Interviewer: The target is a Bacteroidales glycosyltransferase subfamily 4-like N-terminal domain-containing protein: MIKLLHIAECAGGVDRYLEMLLPRLEKNGFYQYFICSYNYNVLKYSDFVNGIKQLDLKQTFSPFQIIKKVKAIRNIIKTIQPDIIYCHSSFAGGLGRLAAIGTKCKVVYNPHGWAFNIK

The starting design is a 71-residue minibinder: ENVRIVNASAGSPFRQFLVQFLDEDEAALDRGFAELASLLRRIARDPNVPRVTLFVFFGKDPDAAVERVLQ

Folding the sequences together gives this model.
Amino acid sequence: MIKLLHIAECAGGVDRYLEMLLPRLEKNGFYQYFICSYNYNVLKYSDFVNGIKQLDLKQTFSPFQIIKKVKAIRNIIKTIQPDIIYCHSSFAGGLGRLAAIGTKCKVVYNPHGWAFNIK
Amino acid sequence: ENVRIVNASAGSPFRQFLVQFLDEDEAALDRGFAELASLLRRIARDPNVPRVTLFVFFGKDPDAAVERVLQ
């Protein structure tokens, strides 16, 4: 069983993509853990993932706040031991890449710019 | 008839895939995401690929998708 750790900060088009992705990866036998910002409605995802954690993932220039956010994500990585960290968008992608340093996790990055251009 | 997955790593120092969903009805999405699931399994198993970028988009215009990756 492959374990995915999703990290998402911005809702918008990322949220729309996750509505399609998470149920279908669940159907395909993935264990999924979802780290997201507080602006997500997590109730719609709870049946398709094995765990959800909401964190303050708002973009910041504070090195202290960045380190705090990275440490929170890294603790989850150590607990879950995911095979893949799926990073959704730029800032969450940066935090996820930093938190994955020194681990054996694969990092999959989706910038999501293209999802917003479909009308 | 689901999703087009193109290895776009040639000429790049990074492992990259274009993931183009051709249709958006529920059955097409089910089949397309099953193919994406297969790609994710291959990434998880490949000891030589630590990082991958997926450019995901919806629509049948492959030139527009390639152009956006090159920007």
């Amino acid at each position: 069983m492959i374990k995915l750790l999703h990290i998402a900060e911005c809702a918008g088009g990322v949220d729309r993509y996750l509505e399609m992705l998470l149920p279908r990866l669940e159907k395909n036998g993935f264990y999924q853990y979802f780290i997201c910002s507080y602006n997500y409605n997590v109730l719609k995802y709870s049946d398709f993932v094995n765990g959800i954690k909401q964190l303050d993932l708002k973009q910041t220039f504070s090195p202290f706040q960045i380190i705090k956010k990275v440490k929170a994500i890294r603790n989850i990585i150590k607990t879950i031991q995911p095979d893949i960290i799926y990073c959704h968008s730029s800032f969450a992608g940066g935090l996820g890449r930093l938190a994955a340093i020194g681990t054996k996790c694969k990092v999959v990055y989706n910038p999501h710019g293209w999802a917003f251009n479909i009308k | 008839e689901n999703v087009r997955i193109v290895n776009a790593s040639a000429g790049s120092p990074f492992r990259q895939f274009l993931v183009q969903f051709l249709d958006e009805d529920e059955a097409a999405l089910d089949r397309g995401f099953a193919e994406l699931a297969s790609l994710l399994r291959r990434i998880a198993r490949d000891p030589n690929v630590p990082r991958v970028t997926l450019f995901v988009f919806f629509g049948k215009d492959p030139d527009a998708a390639v152009e956006r990756v090159l920007q």

Where do they meet?

Designer: All structures and binding outcomes here are computed, not measured. The binder's first helix covers a largely hydrophobic patch including target M20, L25, F30 and I84, with salt bridges to target R24 and K27. Its third strand pairs with target V107 and Y109 and continues toward target W114.

Interviewer: The first candidate carries E26Y, L29W, I43Q and R51I. What happens?

Designer: In the helix, E26 forms a salt bridge with target R24, L29 touches target M20 and R24, and I43 meets target K106 and V108. Strand residue R51 grazes target V107. The candidate ranks worse. I51 gains packing, but the salt bridge goes, W29 keeps only target M20 and Q43 hardly engages, which probably outweighs that gain.

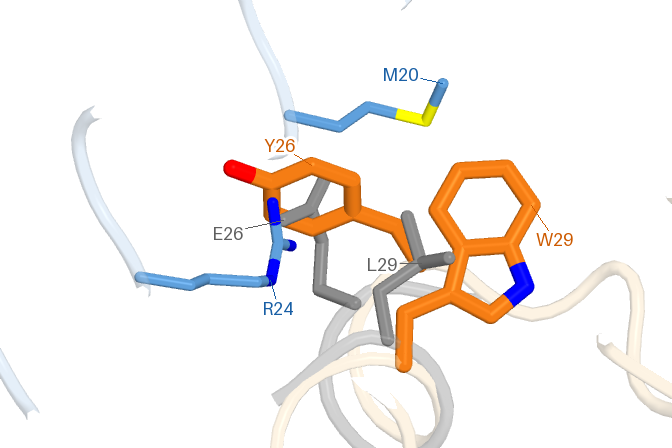
L29W and E26Y beside target M20 and R24, with old side chains gray, new ones orange and target residues blue. Throughout, dashed lines are the polar contacts of just the one model drawn; the text follows the consensus of the predictions, so the two can differ.

Interviewer: What about E24V, A37V, P50W and T53M?

Designer: E24 has no steady contact, A37 sits against target N28 and F30, P50 pairs with target V107's backbone, and T53 brushes target Y109 and P111. This is predicted to bind far more weakly. V37 keeps its neighbors, but the binder shifts, and E26 and L29 lose their contacts. Branched valine may fit the helix poorly, though any of the four could contribute.

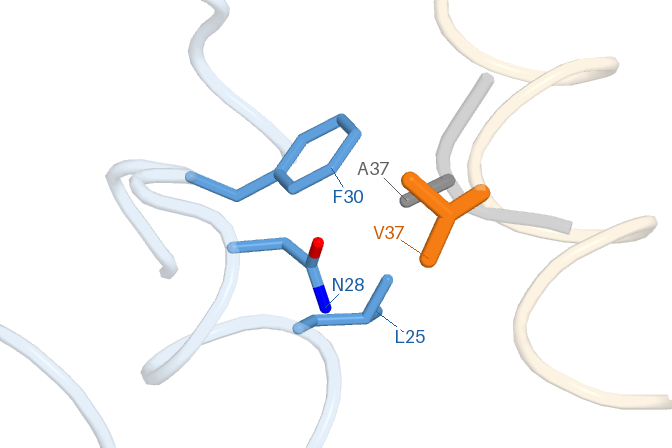
A37V near target L25, N28 and F30.

Interviewer: And L29D with A44M?

Designer: L29 rests on target M20 and R24, and A44, further along the helix, on target I2 and I84. The pair ranks lower. M44 adds target D83, but D29 hardly reaches its neighbors and E26's salt bridge disappears. Aspartate seems a poor substitute for leucine's nonpolar surface.

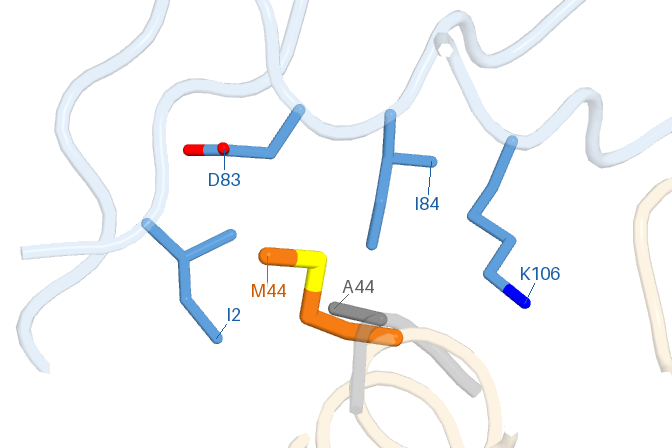
A44M near target I2, D83, I84 and K106.

Interviewer: Suppose L29D comes with R41Y?

Designer: Besides L29's packing, this involves R41, which touches target I2 and F30 and hydrogen-bonds to target N28's backbone. It is expected to be a weaker binder. D29 has no steady contact and Y41 retains only target I2, so the helix probably loosens in two places.

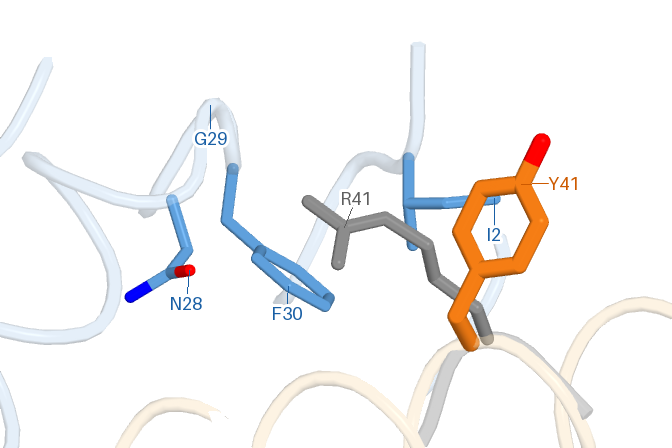
R41Y near target I2, N28 and F30.

Interviewer: How do G11E and P50R fare?

Designer: Both lie in loops. G11 has no lasting contact, and P50 offers only its backbone bond to target V107. The candidate ranks better and becomes the best design so far. R50 keeps that bond and adds hydrogen bonds to the backbone of target T103 and K104. Arginine's long reach and hydrogen-bond donors likely help, although the noncontacting E11 could contribute.

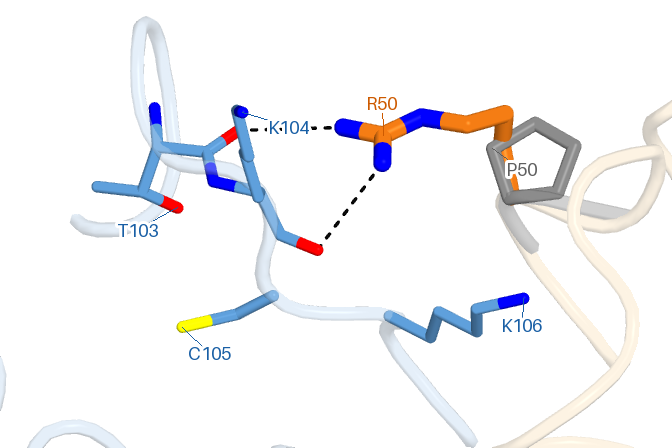
P50R beside target T103, K104, C105 and K106.

Interviewer: What about Q16T, V19L, F57N and V69I?

Designer: Q16 and V19, on the second strand, lack steady contacts. F57, on the third, touches target W114 and A115, and V69, in the second helix, touches target W114. This is predicted to bind more tightly, and all four carry forward. L19 grazes target Y17 while the other three make no steady contact. I43 and V52 gain packing, but the contacts don't clearly explain the improvement.

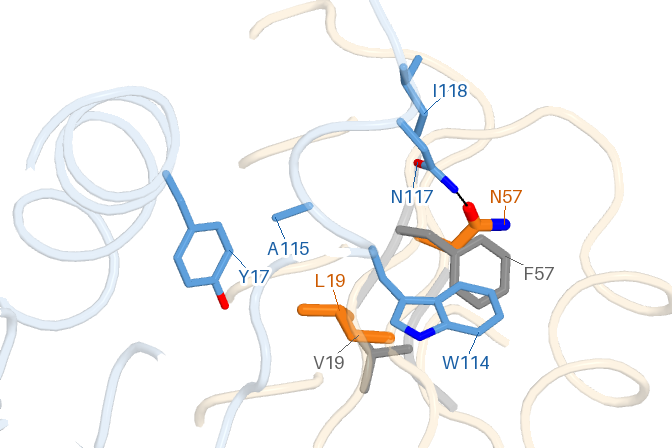
F57N and V19L with target Y17, W114 and A115.

Interviewer: And I43W with V49E?

Designer: I43 lies against target I84 and K106, and both it and loop residue V49 bond to target K106 through their backbones. The result ranks worse. Those bonds survive and W43 adds target V107 and V108, but L40 and A44 lose packing. The bulky ring may push its helix neighbors away.

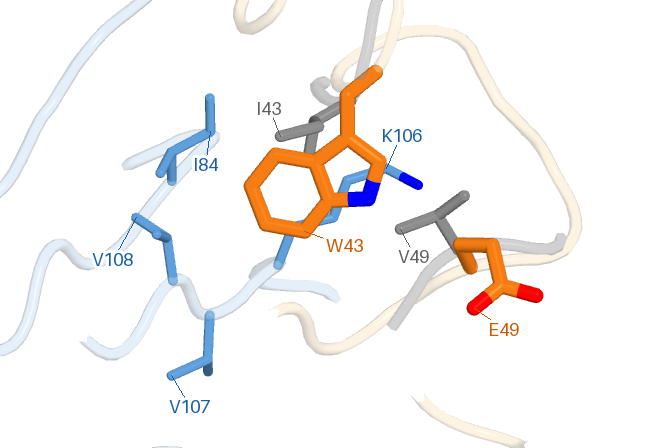
I43W and V49E near target I84, K106, V107 and V108.

Interviewer: What do L19S and F55I do?

Designer: L19 skims target Y17, while strand residue F55 rests on target P111 and W114. This candidate ranks far lower. Neither replacement holds a contact. Proline and tryptophan make good partners for an aromatic ring, so losing F55 is a plausible cause, though S19 may matter too.

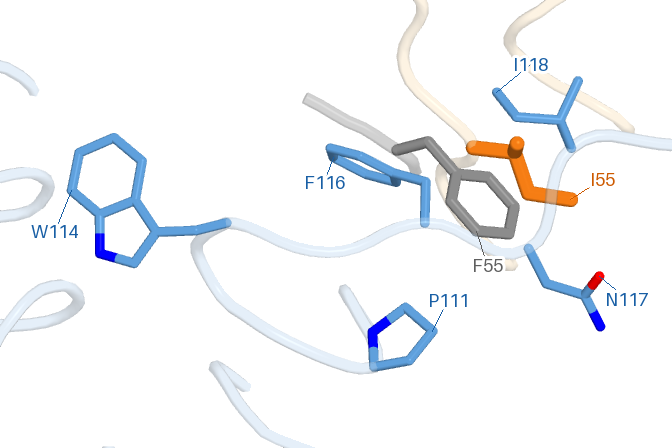
F55I near target P111, W114 and F116.

Interviewer: How about L29K, D46E, R51W and F55K?

Designer: L29 touches target M20 and R24, D46's backbone bonds to target K106, R51 sits near the like-charged target R97, and F55 covers target P111 and W114. The combination is predicted to bind worse. K29 and E46 preserve their contacts and W51 packs against target R97 and V107, but K55 loses target P111. Again the missing ring is a suspect.

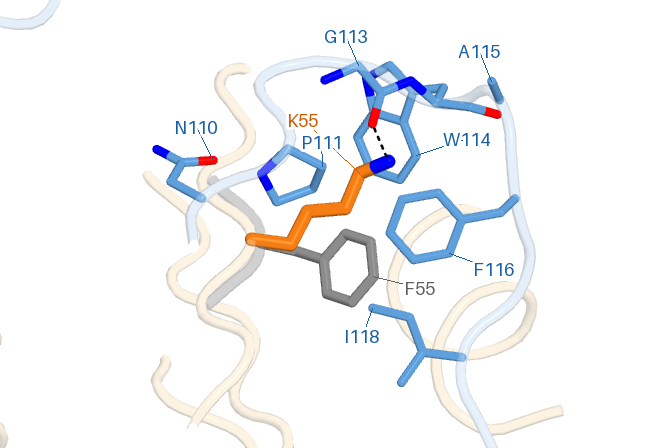
F55K near target P111, W114 and F116.

Interviewer: And R41Y with I43Y?

Designer: R41 engages target I2, N28 and F30, and I43 meets target I84 and K106. This is expected to be a far weaker binder. Y43 adds target V107 and V108, but Y41 keeps only target I2, and R50 loses its bonds to target T103 and K104. Bulk at 43 may again disturb its neighbors.

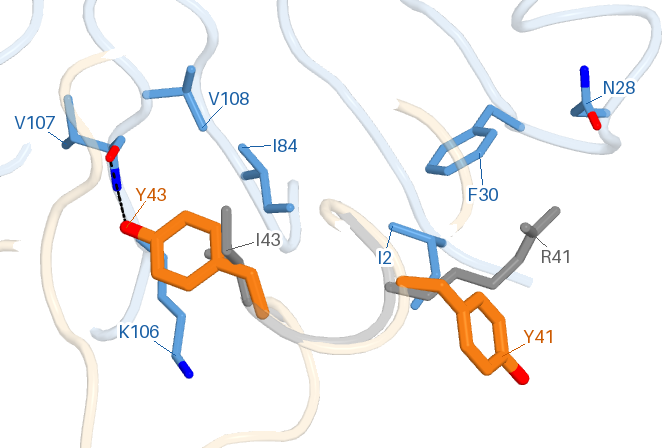
I43Y and R41Y with target I2, N28, F30, I84 and K106.

Interviewer: What happens with N57V and F58M?

Designer: N57 has no steady partner, while its strand neighbor F58 touches target Y17 and M20. The candidate ranks lower. V57 gains nothing and M58 keeps only target M20, suggesting that flexible methionine covers this surface less well than a ring.

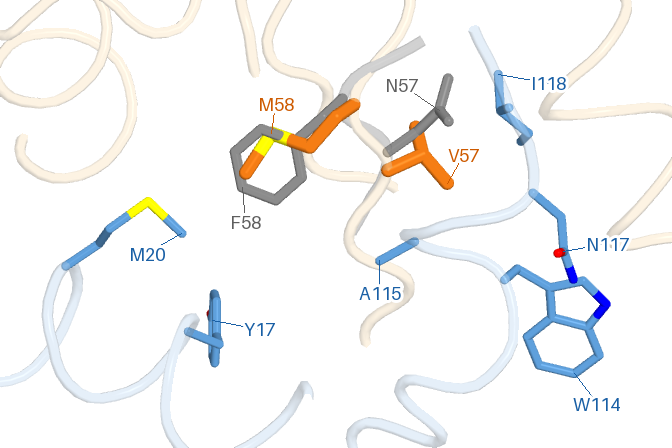
F58M and N57V with target Y17, M20 and W114.

Interviewer: And L22P with L40F?

Designer: Loop residue L22 makes no lasting contact, and helix residue L40 sits among target L25, F30 and I84. This ranks higher, making it the best design so far. F40 gives up target L25 but reaches target L4, Y86 and V108. The larger ring probably fills this hydrophobic pocket better, though P22 might also help by stiffening its loop.

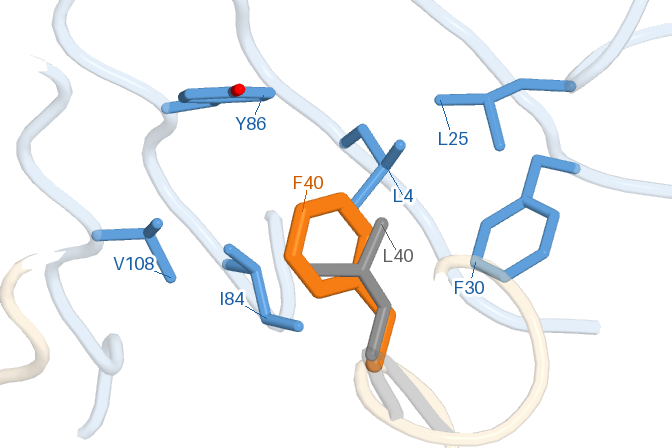
L40F among target L4, L25, F30, I84, Y86 and V108.

Interviewer: What about F40Y and A65W?

Designer: F40 occupies that pocket, and A65, in the second helix, touches target F116. The pair is predicted to bind far worse. Y40 keeps the packing and hydrogen-bonds to target Y86, but W65 loses its contact, and A44, R51 and N57 lose packing. Burying a hydroxyl may be costly, or tryptophan too large at 65.

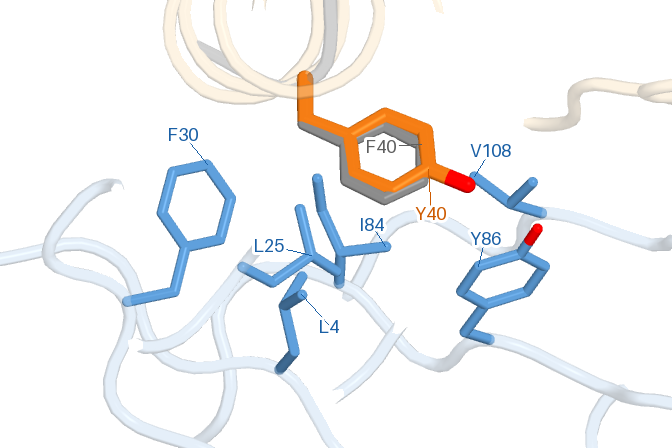
F40Y among target L4, F30, I84, Y86 and V108.

Interviewer: How do F40L and N57E compare?

Designer: F40 fills the pocket, and in the best design so far N57 touches target W114. This candidate ranks worse. L40 regains target L25 but loses target L4, Y86 and V108, and E57 has no steady contact. That fits a preference for phenylalanine at 40 without isolating it.

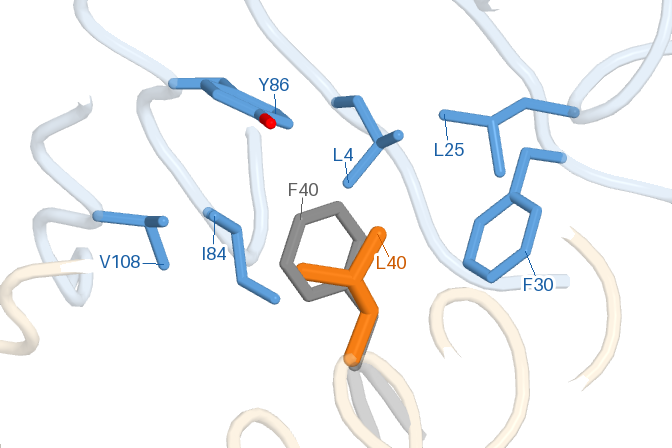
F40L among target L4, L25, F30, I84, Y86 and V108.

Interviewer: What of L19V, R50P, P62R and I69V?

Designer: L19 brushes target Y17, R50 bonds to the backbone of target T103, K104, C105 and V107, P62 lacks a partner, and I69 now touches target W114. The candidate is predicted to bind far more weakly. P50 keeps only the bond to target V107, and the other three hold no contact. Proline cannot donate arginine's hydrogen bonds, which likely explains part of the drop.

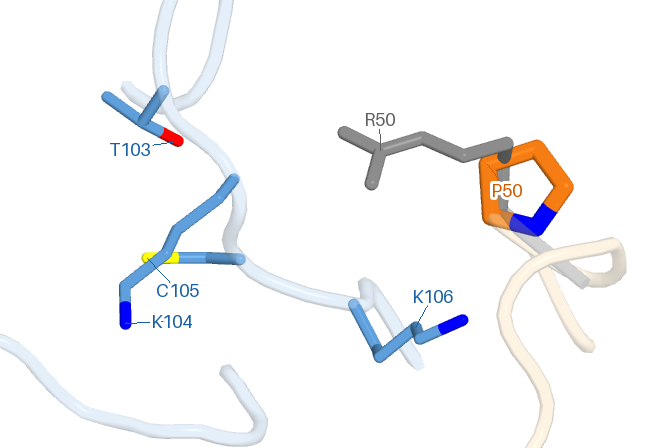
R50P beside target T103, K104, C105 and K106.

Interviewer: And E26W, F33I, V52I and K60Q?

Designer: E26 pairs with target R24, helix residue F33 lies against target Y17, M20, L21 and R24, V52 runs along target V107 to Y109, and K60 grazes target K119. This ranks far worse. I52 keeps its contacts and Q60 stays peripheral, but W26 loses the salt bridge and I33 trades target Y17 and L21 for target L25. Losing both the charge and the ring probably hurts.

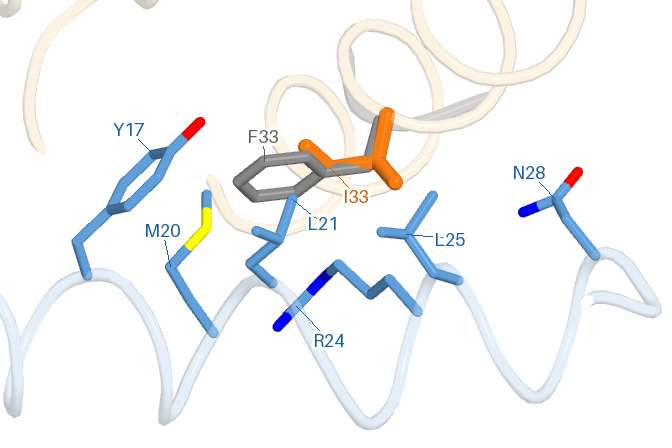
F33I near target Y17, M20, L21, R24 and L25.

Interviewer: Which design comes out best overall?

Designer: The one carrying G11E, Q16T, V19L, L22P, L40F, P50R, F57N and V69I. It ranks far better than the start, with a confidently predicted interface: ENVRIVNASAESPFRTFLLQFPDEDEAALDRGFAELASLFRRIARDPNVRRVTLFVNFGKDPDAAVERILQ

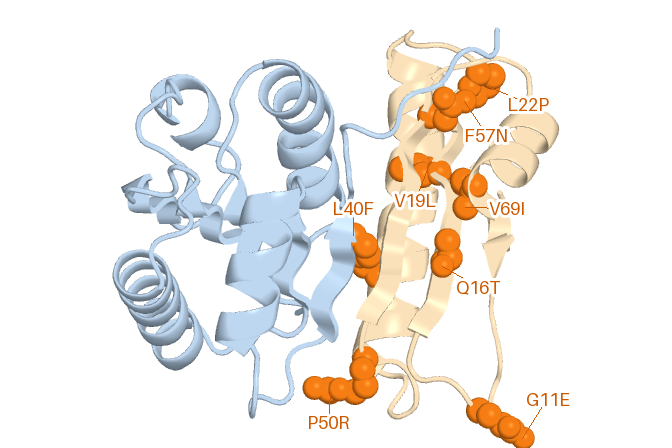
The final complex, with the target pale blue, the binder pale orange and side chains that differ from the start as orange spheres.

Interviewer: So what does this target want from a binder?

Designer: The mutations come in groups, so individual preferences are inferences. On the binder's helix, the predictions favor hydrophobic L29, F33 and F40, small residues at 37 and 44, acidic E26 and D30 facing target R24 and K27, and R41 reaching target N28's backbone. Beyond it, they favor arginine at 50, backbone pairing through V52 and L54, and aromatic rings at 55 and 58. They disfavor charge at 29, tyrosine at 40 or 41, and glutamine or large aromatics at 43, where added contacts come with losses nearby.